Designing a nanobody against N-acetylmuramic acid 6-phosphate etherase

The target was N-acetylmuramic acid 6-phosphate etherase from Vibrio.

Target sequence, possibly a single domain: MANDALLSALSHIVSKEQELNDLEQHFQSPKPHHKAENEQEKLKKRAVRIVMQATDCDTQTAQSLLQECGYSAKVAILMLLTGVDADLAKEKLSESDGVLHKVIKDQ

Starting nanobody, numbered sequentially along the chain: QVQLQESGGGLVQAGGSLRLSCAASGSISSNLLMGWYRQAPGKQREFVAISGDRTAIYAGSVKGRFTISRDNAKNTVYLQMNSLEPEDTAVYYCNVWQLARQYWGQGTQVTVSA

All structures and binding effects described here came from computation, and none was measured.

The first candidate carried the nanobody mutations Ile57→Leu, Tyr58→Val and Arg101→Tyr, and ranked far worse than the starting design, which remained the baseline. Ile57 in CDR2 had rested against the target's helical Ser64, Leu65 and Glu68, Tyr58 had grazed Ser64, and Arg101 in CDR3 had hydrogen-bonded to target Asn3. The mutant could not be placed reliably, so its contacts were unknown.

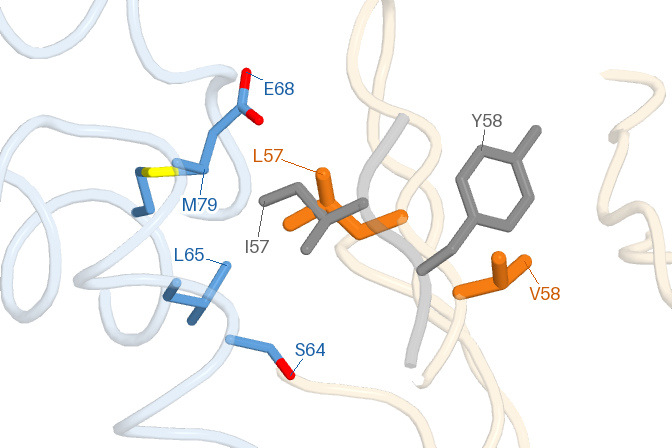
Ile57→Leu and Tyr58→Val near target Ser64, Leu65 and Glu68, with old side chains gray, new ones orange and target residues blue. The close-ups each come from a single predicted structure, whose polar contacts are dashed; the text counts only contacts that most of the models share.

Combining Leu32→Ser, Ile57→Leu and Leu99→Arg was predicted to weaken binding greatly and gave no dependable structure. Leu32 in CDR1 had only brushed target Gly83, whereas the backbone of Leu99 in CDR3 had hydrogen-bonded to target Asn3 and Leu81. Leucine branches differently from isoleucine and may have fitted the helix poorly, but its effect was not isolated.

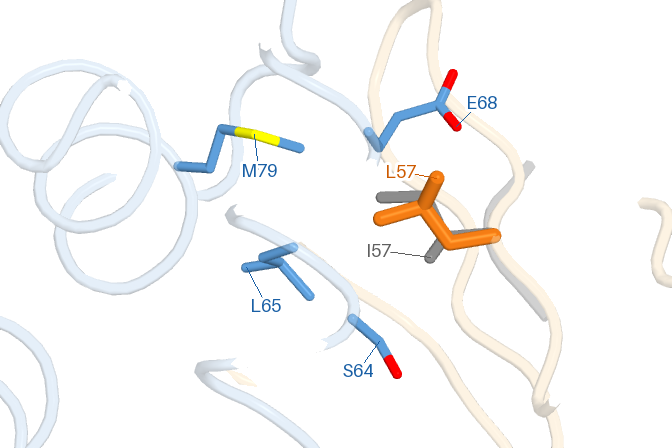
Ile57→Leu, overlaid on the baseline pose beside target Ser64, Leu65 and Glu68.

The CDR3 pair Trp97→Phe and Arg101→Gln ranked worse, with an uncertain binding geometry. Trp97 had covered target Thr55, Cys57 and Leu80. A smaller ring may have buried less of this patch, while the shorter glutamine may have missed the hydrogen bond to target Asn3.

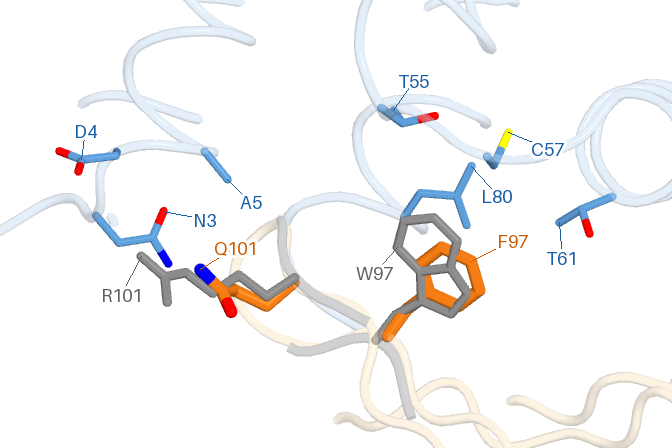
Trp97→Phe and Arg101→Gln with target Asn3, Thr55, Cys57 and Leu80.

Together, Asn31→Leu, Thr55→Lys and Ala100→Trp were predicted to destabilize the complex severely. Nanobody Asn31 had lain against target Gly83 and Val84, and nanobody Thr55 against target Glu68. Ala100 had fitted beside target Ala5 and Leu6 while making a backbone hydrogen bond with Leu81. Tryptophan might have crowded this close approach, although no reliable model showed it.

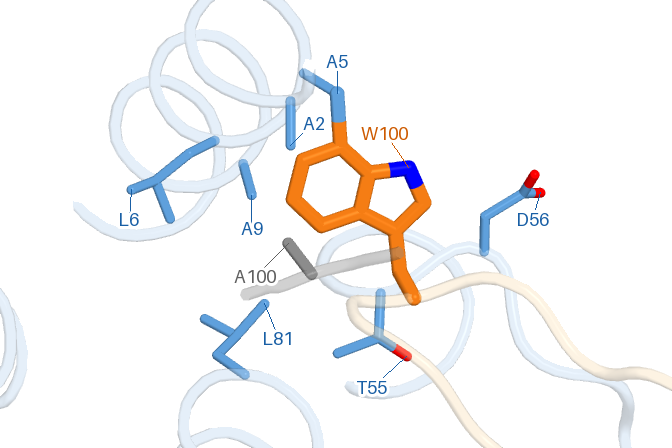
Ala100→Trp among target Ala5, Leu6 and Leu81.

A candidate with Asn31→Ile, Leu33→Gln and Arg101→Tyr ranked far worse and had no clear placement. Leu33 in CDR1 had packed against target Met79, Leu80 and Gly83, a largely nonpolar surface that would offer a glutamine amide little compensation for leaving water. The other mutations could also have contributed.

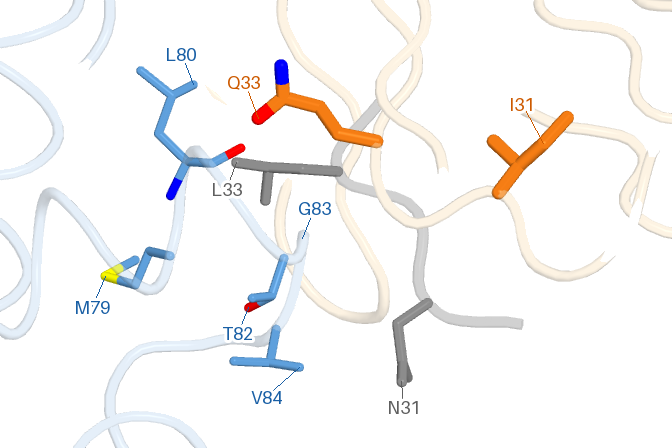
Leu33→Gln and Asn31→Ile beside target Met79, Leu80, Gly83 and Val84.

With Leu32→Phe, Ile57→Met and Ala100→Asp, binding was predicted to weaken sharply. The new contacts could not be established. Plausible costs were a flexible methionine against the target helix and a charge where alanine had met the target's nonpolar Ala5 and Leu6.

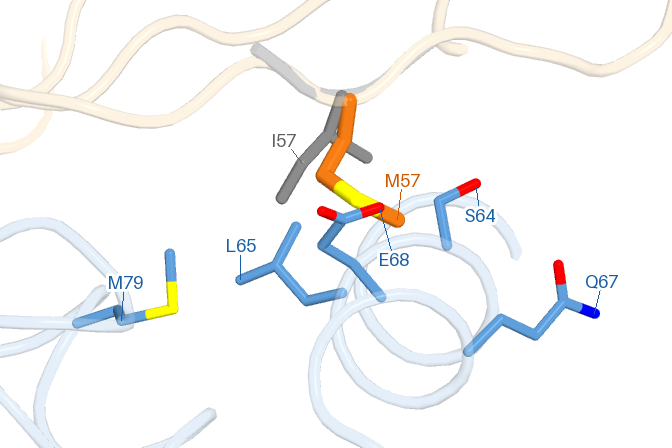
Ile57→Met, overlaid on the baseline pose near target Ser64, Leu65 and Glu68.

Leu33→Ile, Leu99→Gly and Arg101→Gln ranked far worse as a set, leaving the interface unresolved. Isoleucine kept position 33 hydrophobic but altered the shape offered to target Met79 and Leu80. Glycine can still form backbone hydrogen bonds, but its flexibility may have loosened CDR3.

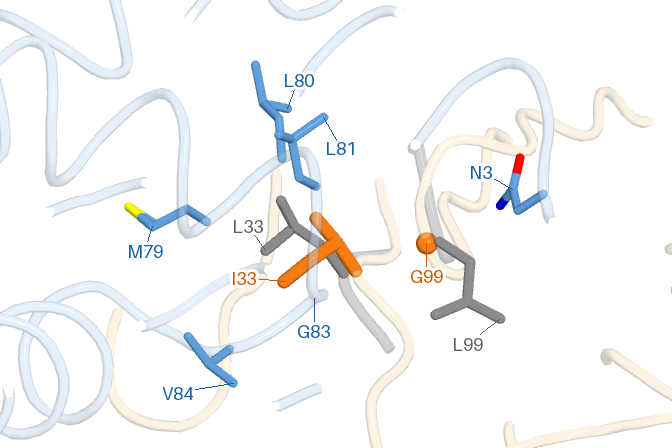
Leu33→Ile and Leu99→Gly, overlaid on the baseline pose with target Asn3, Met79, Leu80 and Leu81.

Pairing Ile57→Thr with Trp97→Phe was predicted to destabilize the complex greatly. Both mutations removed nonpolar surface from packing positions, one facing target Leu65 and the other target Cys57 and Leu80. Without a trustworthy structure, lost packing was only a likely explanation.

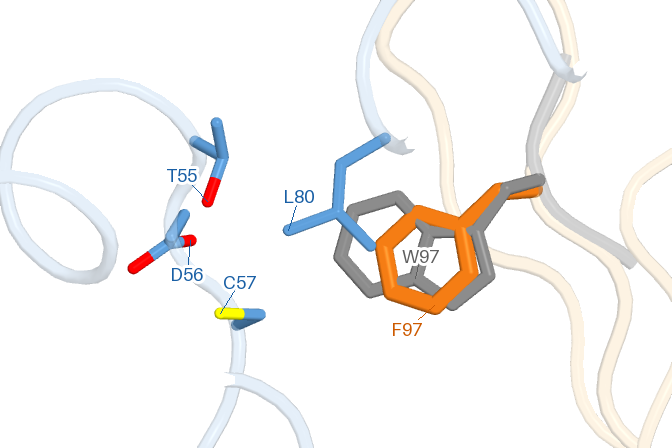
Trp97→Phe beside target Thr55, Cys57 and Leu80.

The candidate bearing Trp97→Tyr and Arg101→Gln ranked far worse. It differed from the earlier Phe97 and Gln101 pair only by a hydroxyl group, yet fell further. That polar group may have been unwelcome near target Cys57 and Leu80, though neither candidate could be positioned with confidence.

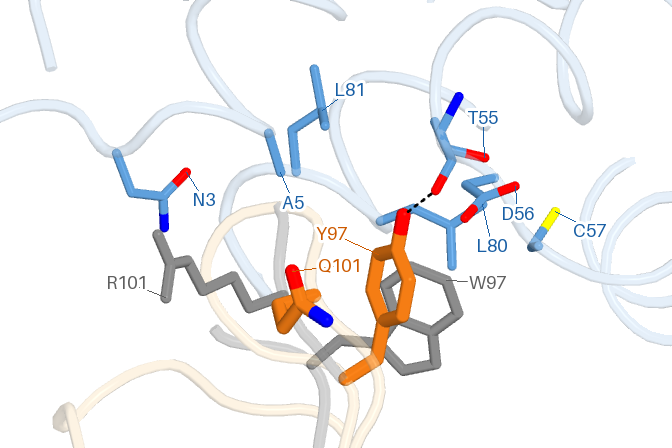
Trp97→Tyr and Arg101→Gln with target Asn3, Cys57 and Leu80.

Leu32→Pro with Asp53→Glu was predicted to weaken binding and yielded no settled pose. Leu32 and the CDR2 residue Asp53 had only skimmed target Gly83 and Asp85, respectively, so lost contacts explained little. Proline may have distorted CDR1, or glutamate may have carried its negative charge nearer Asp85.

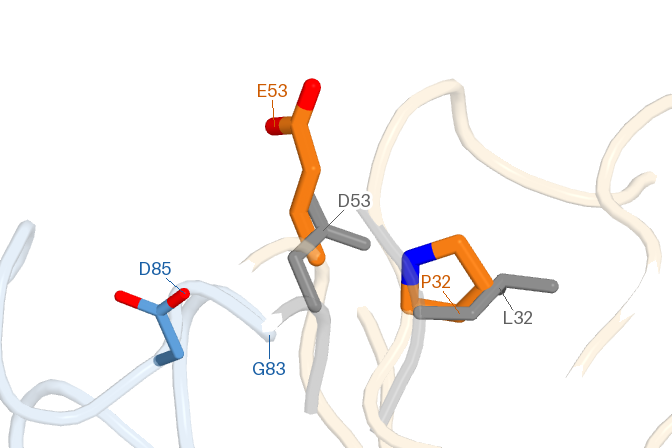
Asp53→Glu and Leu32→Pro near target Gly83 and Asp85.

The combination of Leu32→His, Trp97→Phe and Arg101→Gln ranked far better and became the baseline. His32 lightly touched target Thr82 and Gly83. Phe97 kept the packing against target Cys57 and Leu80 but not Thr55, and Gln101 traded the hydrogen bond for glancing contact with target Asn3 and Ala5. Because the two CDR3 mutations had ranked worse by themselves, His32 made the difference in this background. Its sparse contacts did not explain why, although an effect on the shape of CDR1 was possible.

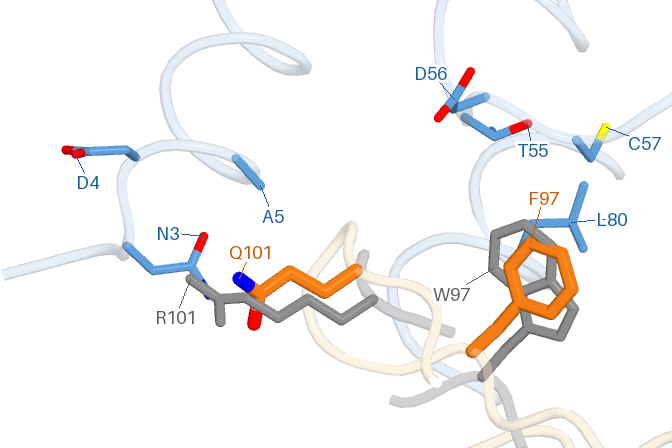
Trp97→Phe and Arg101→Gln with target Asn3, Ala5, Cys57 and Leu80.

On this baseline, Leu33→Ile, Asp53→Ser and Gln102→His were predicted to weaken binding greatly. Leu33 had supplied nonpolar packing, the Asp53 backbone had hydrogen-bonded to target Asp85, and Gln102 in CDR3 had bonded to the backbone of target Asp56. No credible pose showed which interaction suffered, but Ile33 had now appeared in two poorly ranked candidates.

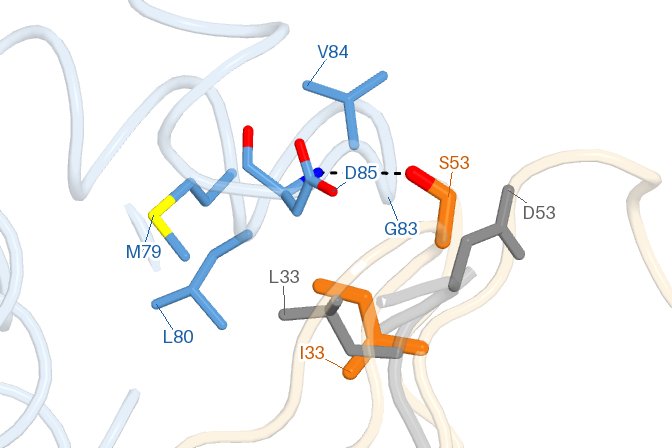
Leu33→Ile and Asp53→Ser near target Met79, Leu80 and Asp85.

Introducing Gly52→Asp, Asp53→Leu and Leu99→Phe gave a candidate that ranked far worse and lacked a defined interface. Gly52 in CDR2 had sat just within reach of target Asp85, so an aspartate there could have brought both crowding and charge repulsion.

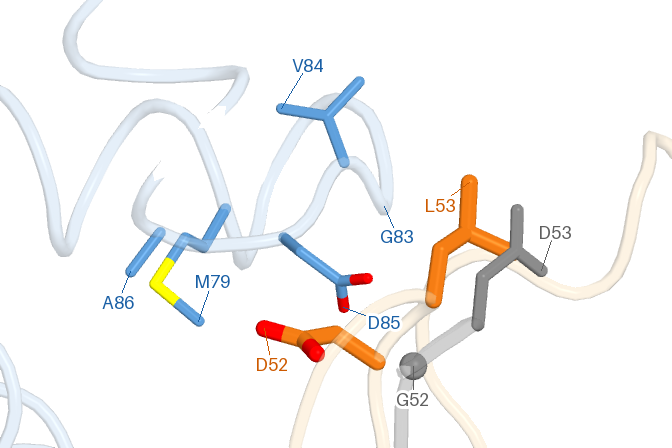
Gly52→Asp and Asp53→Leu, overlaid on the baseline pose near target Val84, Asp85 and Ala86.

Gly52→Asp with Arg54→Thr was predicted to destabilize the complex severely. Arg54 in CDR2 had held target Asp85 through a salt bridge and a backbone hydrogen bond. The new arrangement was uncertain, but removing a positive charge and adding a negative one probably made the loop a poor partner for that carboxylate.

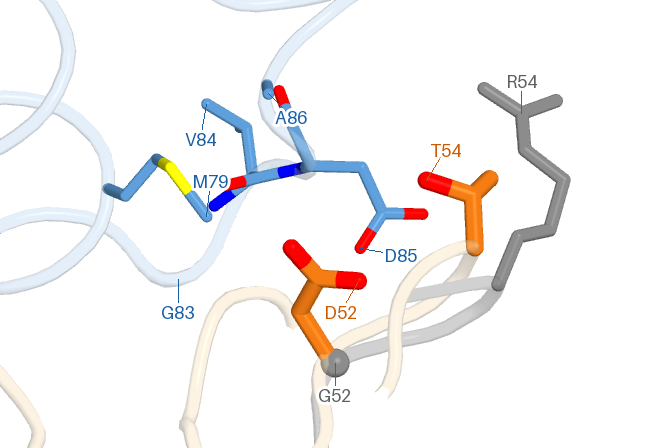
Gly52→Asp and Arg54→Thr, overlaid on the baseline pose near target Val84, Asp85 and Ala86.

Ile57→Val and the reversion Phe97→Trp were predicted to strengthen binding, and both were carried into the baseline. Val57 retained the contacts with target Ser64, Leu65 and Glu68, while Trp97, like phenylalanine, lay against target Cys57 and Leu80. Nanobody Thr55 also gained packing against target Met79. Valine keeps the branching and nonpolar character of isoleucine in less space, which may have let CDR2 settle closer, but the larger ring at 97 could equally have helped.

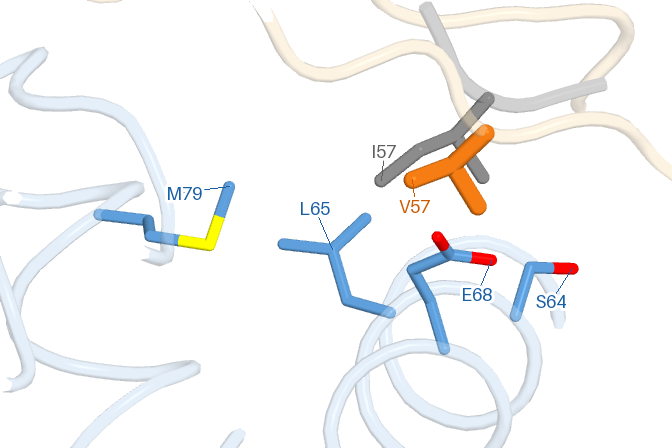
Ile57→Val with target Ser64, Leu65, Glu68 and Met79.

Next, Asn31→Ser, His32→Gly and Arg54→Asp ranked far worse, with no convincing placement. These mutations shortened the residue lying against target Gly83 and Val84, removed the previously helpful histidine, and reversed the charge facing target Asp85. Any of them could have been costly.

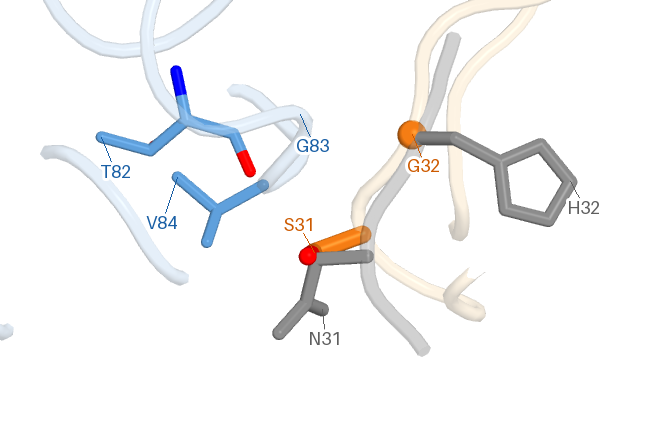
Asn31→Ser and His32→Gly, overlaid on the baseline pose beside target Thr82, Gly83 and Val84.

Asp53→Thr with Leu99→Arg left predicted binding about the same, and the baseline was kept. Threonine removed a like charge near target Asp85 and hydrogen-bonded to it through both backbone and side chain. Arg99 preserved the backbone pairing with target Leu81 but lost the bond to Asn3, and nanobody Thr55 lost its packing against target Met79. Gains and losses may have cancelled.

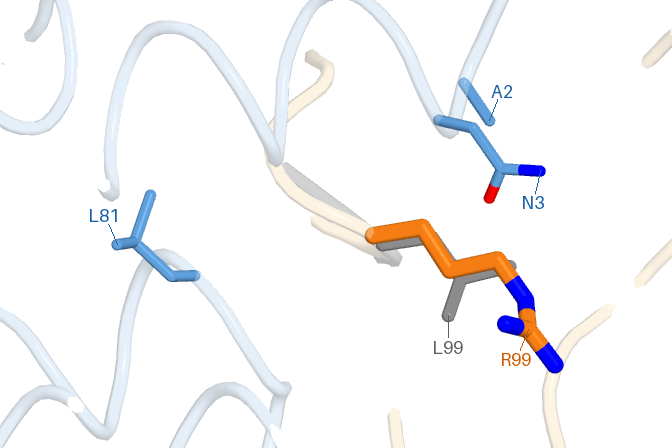
Leu99→Arg near target Ala2, Asn3 and Leu81.

The CDR2 mutations Arg54→Tyr and Thr55→Phe were predicted to destabilize the complex. Tyr54 leaned on target Asp85 without the salt bridge or backbone hydrogen bond. Phe55 reached target Met79, Val84 and Asp85, and Trp97 regained target Thr55. However, Asn31 lost its packing against target Gly83 and Val84, as did Leu33 against Met79. The added aromatic surface apparently did not repay these losses.

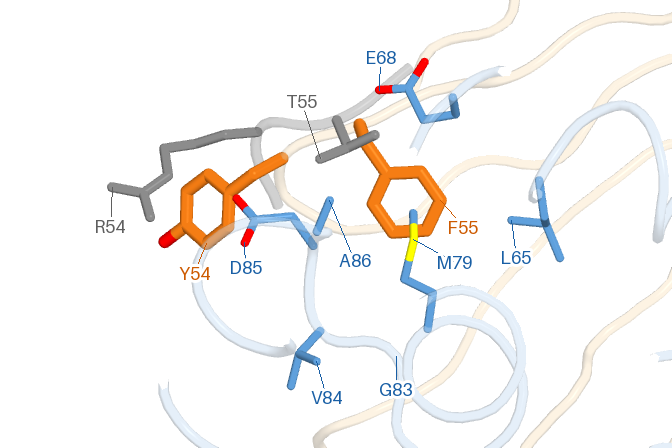
Thr55→Phe and Arg54→Tyr with target Met79, Val84 and Asp85.

A candidate with Asp53→Tyr and Leu99→Glu ranked about level with the baseline and was not adopted. Tyr53 removed the like charge beside target Asp85 and bonded to it through the backbone. Glu99 kept the backbone bonds to target Asn3 and Leu81, suggesting that the main chain mattered more here than the side chain.

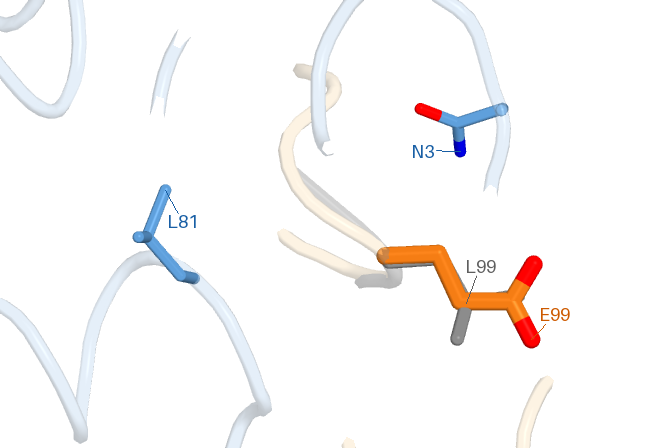
Leu99→Glu beside target Asn3 and Leu81.

The best design overall carried Leu32→His, Ile57→Val and Arg101→Gln, with Trp97 restored. It ranked far better than the start, and its interface was predicted with moderate confidence.

Final nanobody: QVQLQESGGGLVQAGGSLRLSCAASGSISSNHLMGWYRQAPGKQREFVAISGDRTAVYAGSVKGRFTISRDNAKNTVYLQMNSLEPEDTAVYYCNVWQLAQQYWGQGTQVTVSA

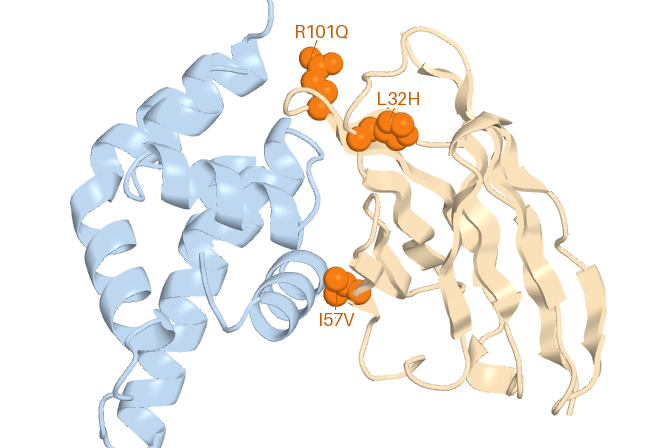
The final complex, with the target pale blue, the nanobody pale orange and the changed side chains His32, Val57 and Gln101 as orange spheres.

For this target, the predictions favored nonpolar packing from nanobody Leu33 against target Met79 and Leu80, valine or isoleucine at 57 against the target helix around Leu65, and tryptophan or phenylalanine at 97 against target Cys57 and Leu80. They also favored a positive Arg54 opposite target Asp85, and a small Ala100 in a CDR3 whose backbone paired with target Leu81. His32 helped despite scant contact, while positions 53 and 99 accepted some very different side chains. Nanobody Asn31, Thr55 and Gln102 added contacts, as did the unvaried framework residues Tyr37 and Phe47 near target Thr61.

The predictions disfavored candidates with acidic residues at nanobody positions 52 or 54, a replacement for Leu33, leucine, methionine or threonine at 57, tyrosine at 97 or 101, or bulk or charge at 100. Because these mutations came in combinations, their individual costs remained uncertain.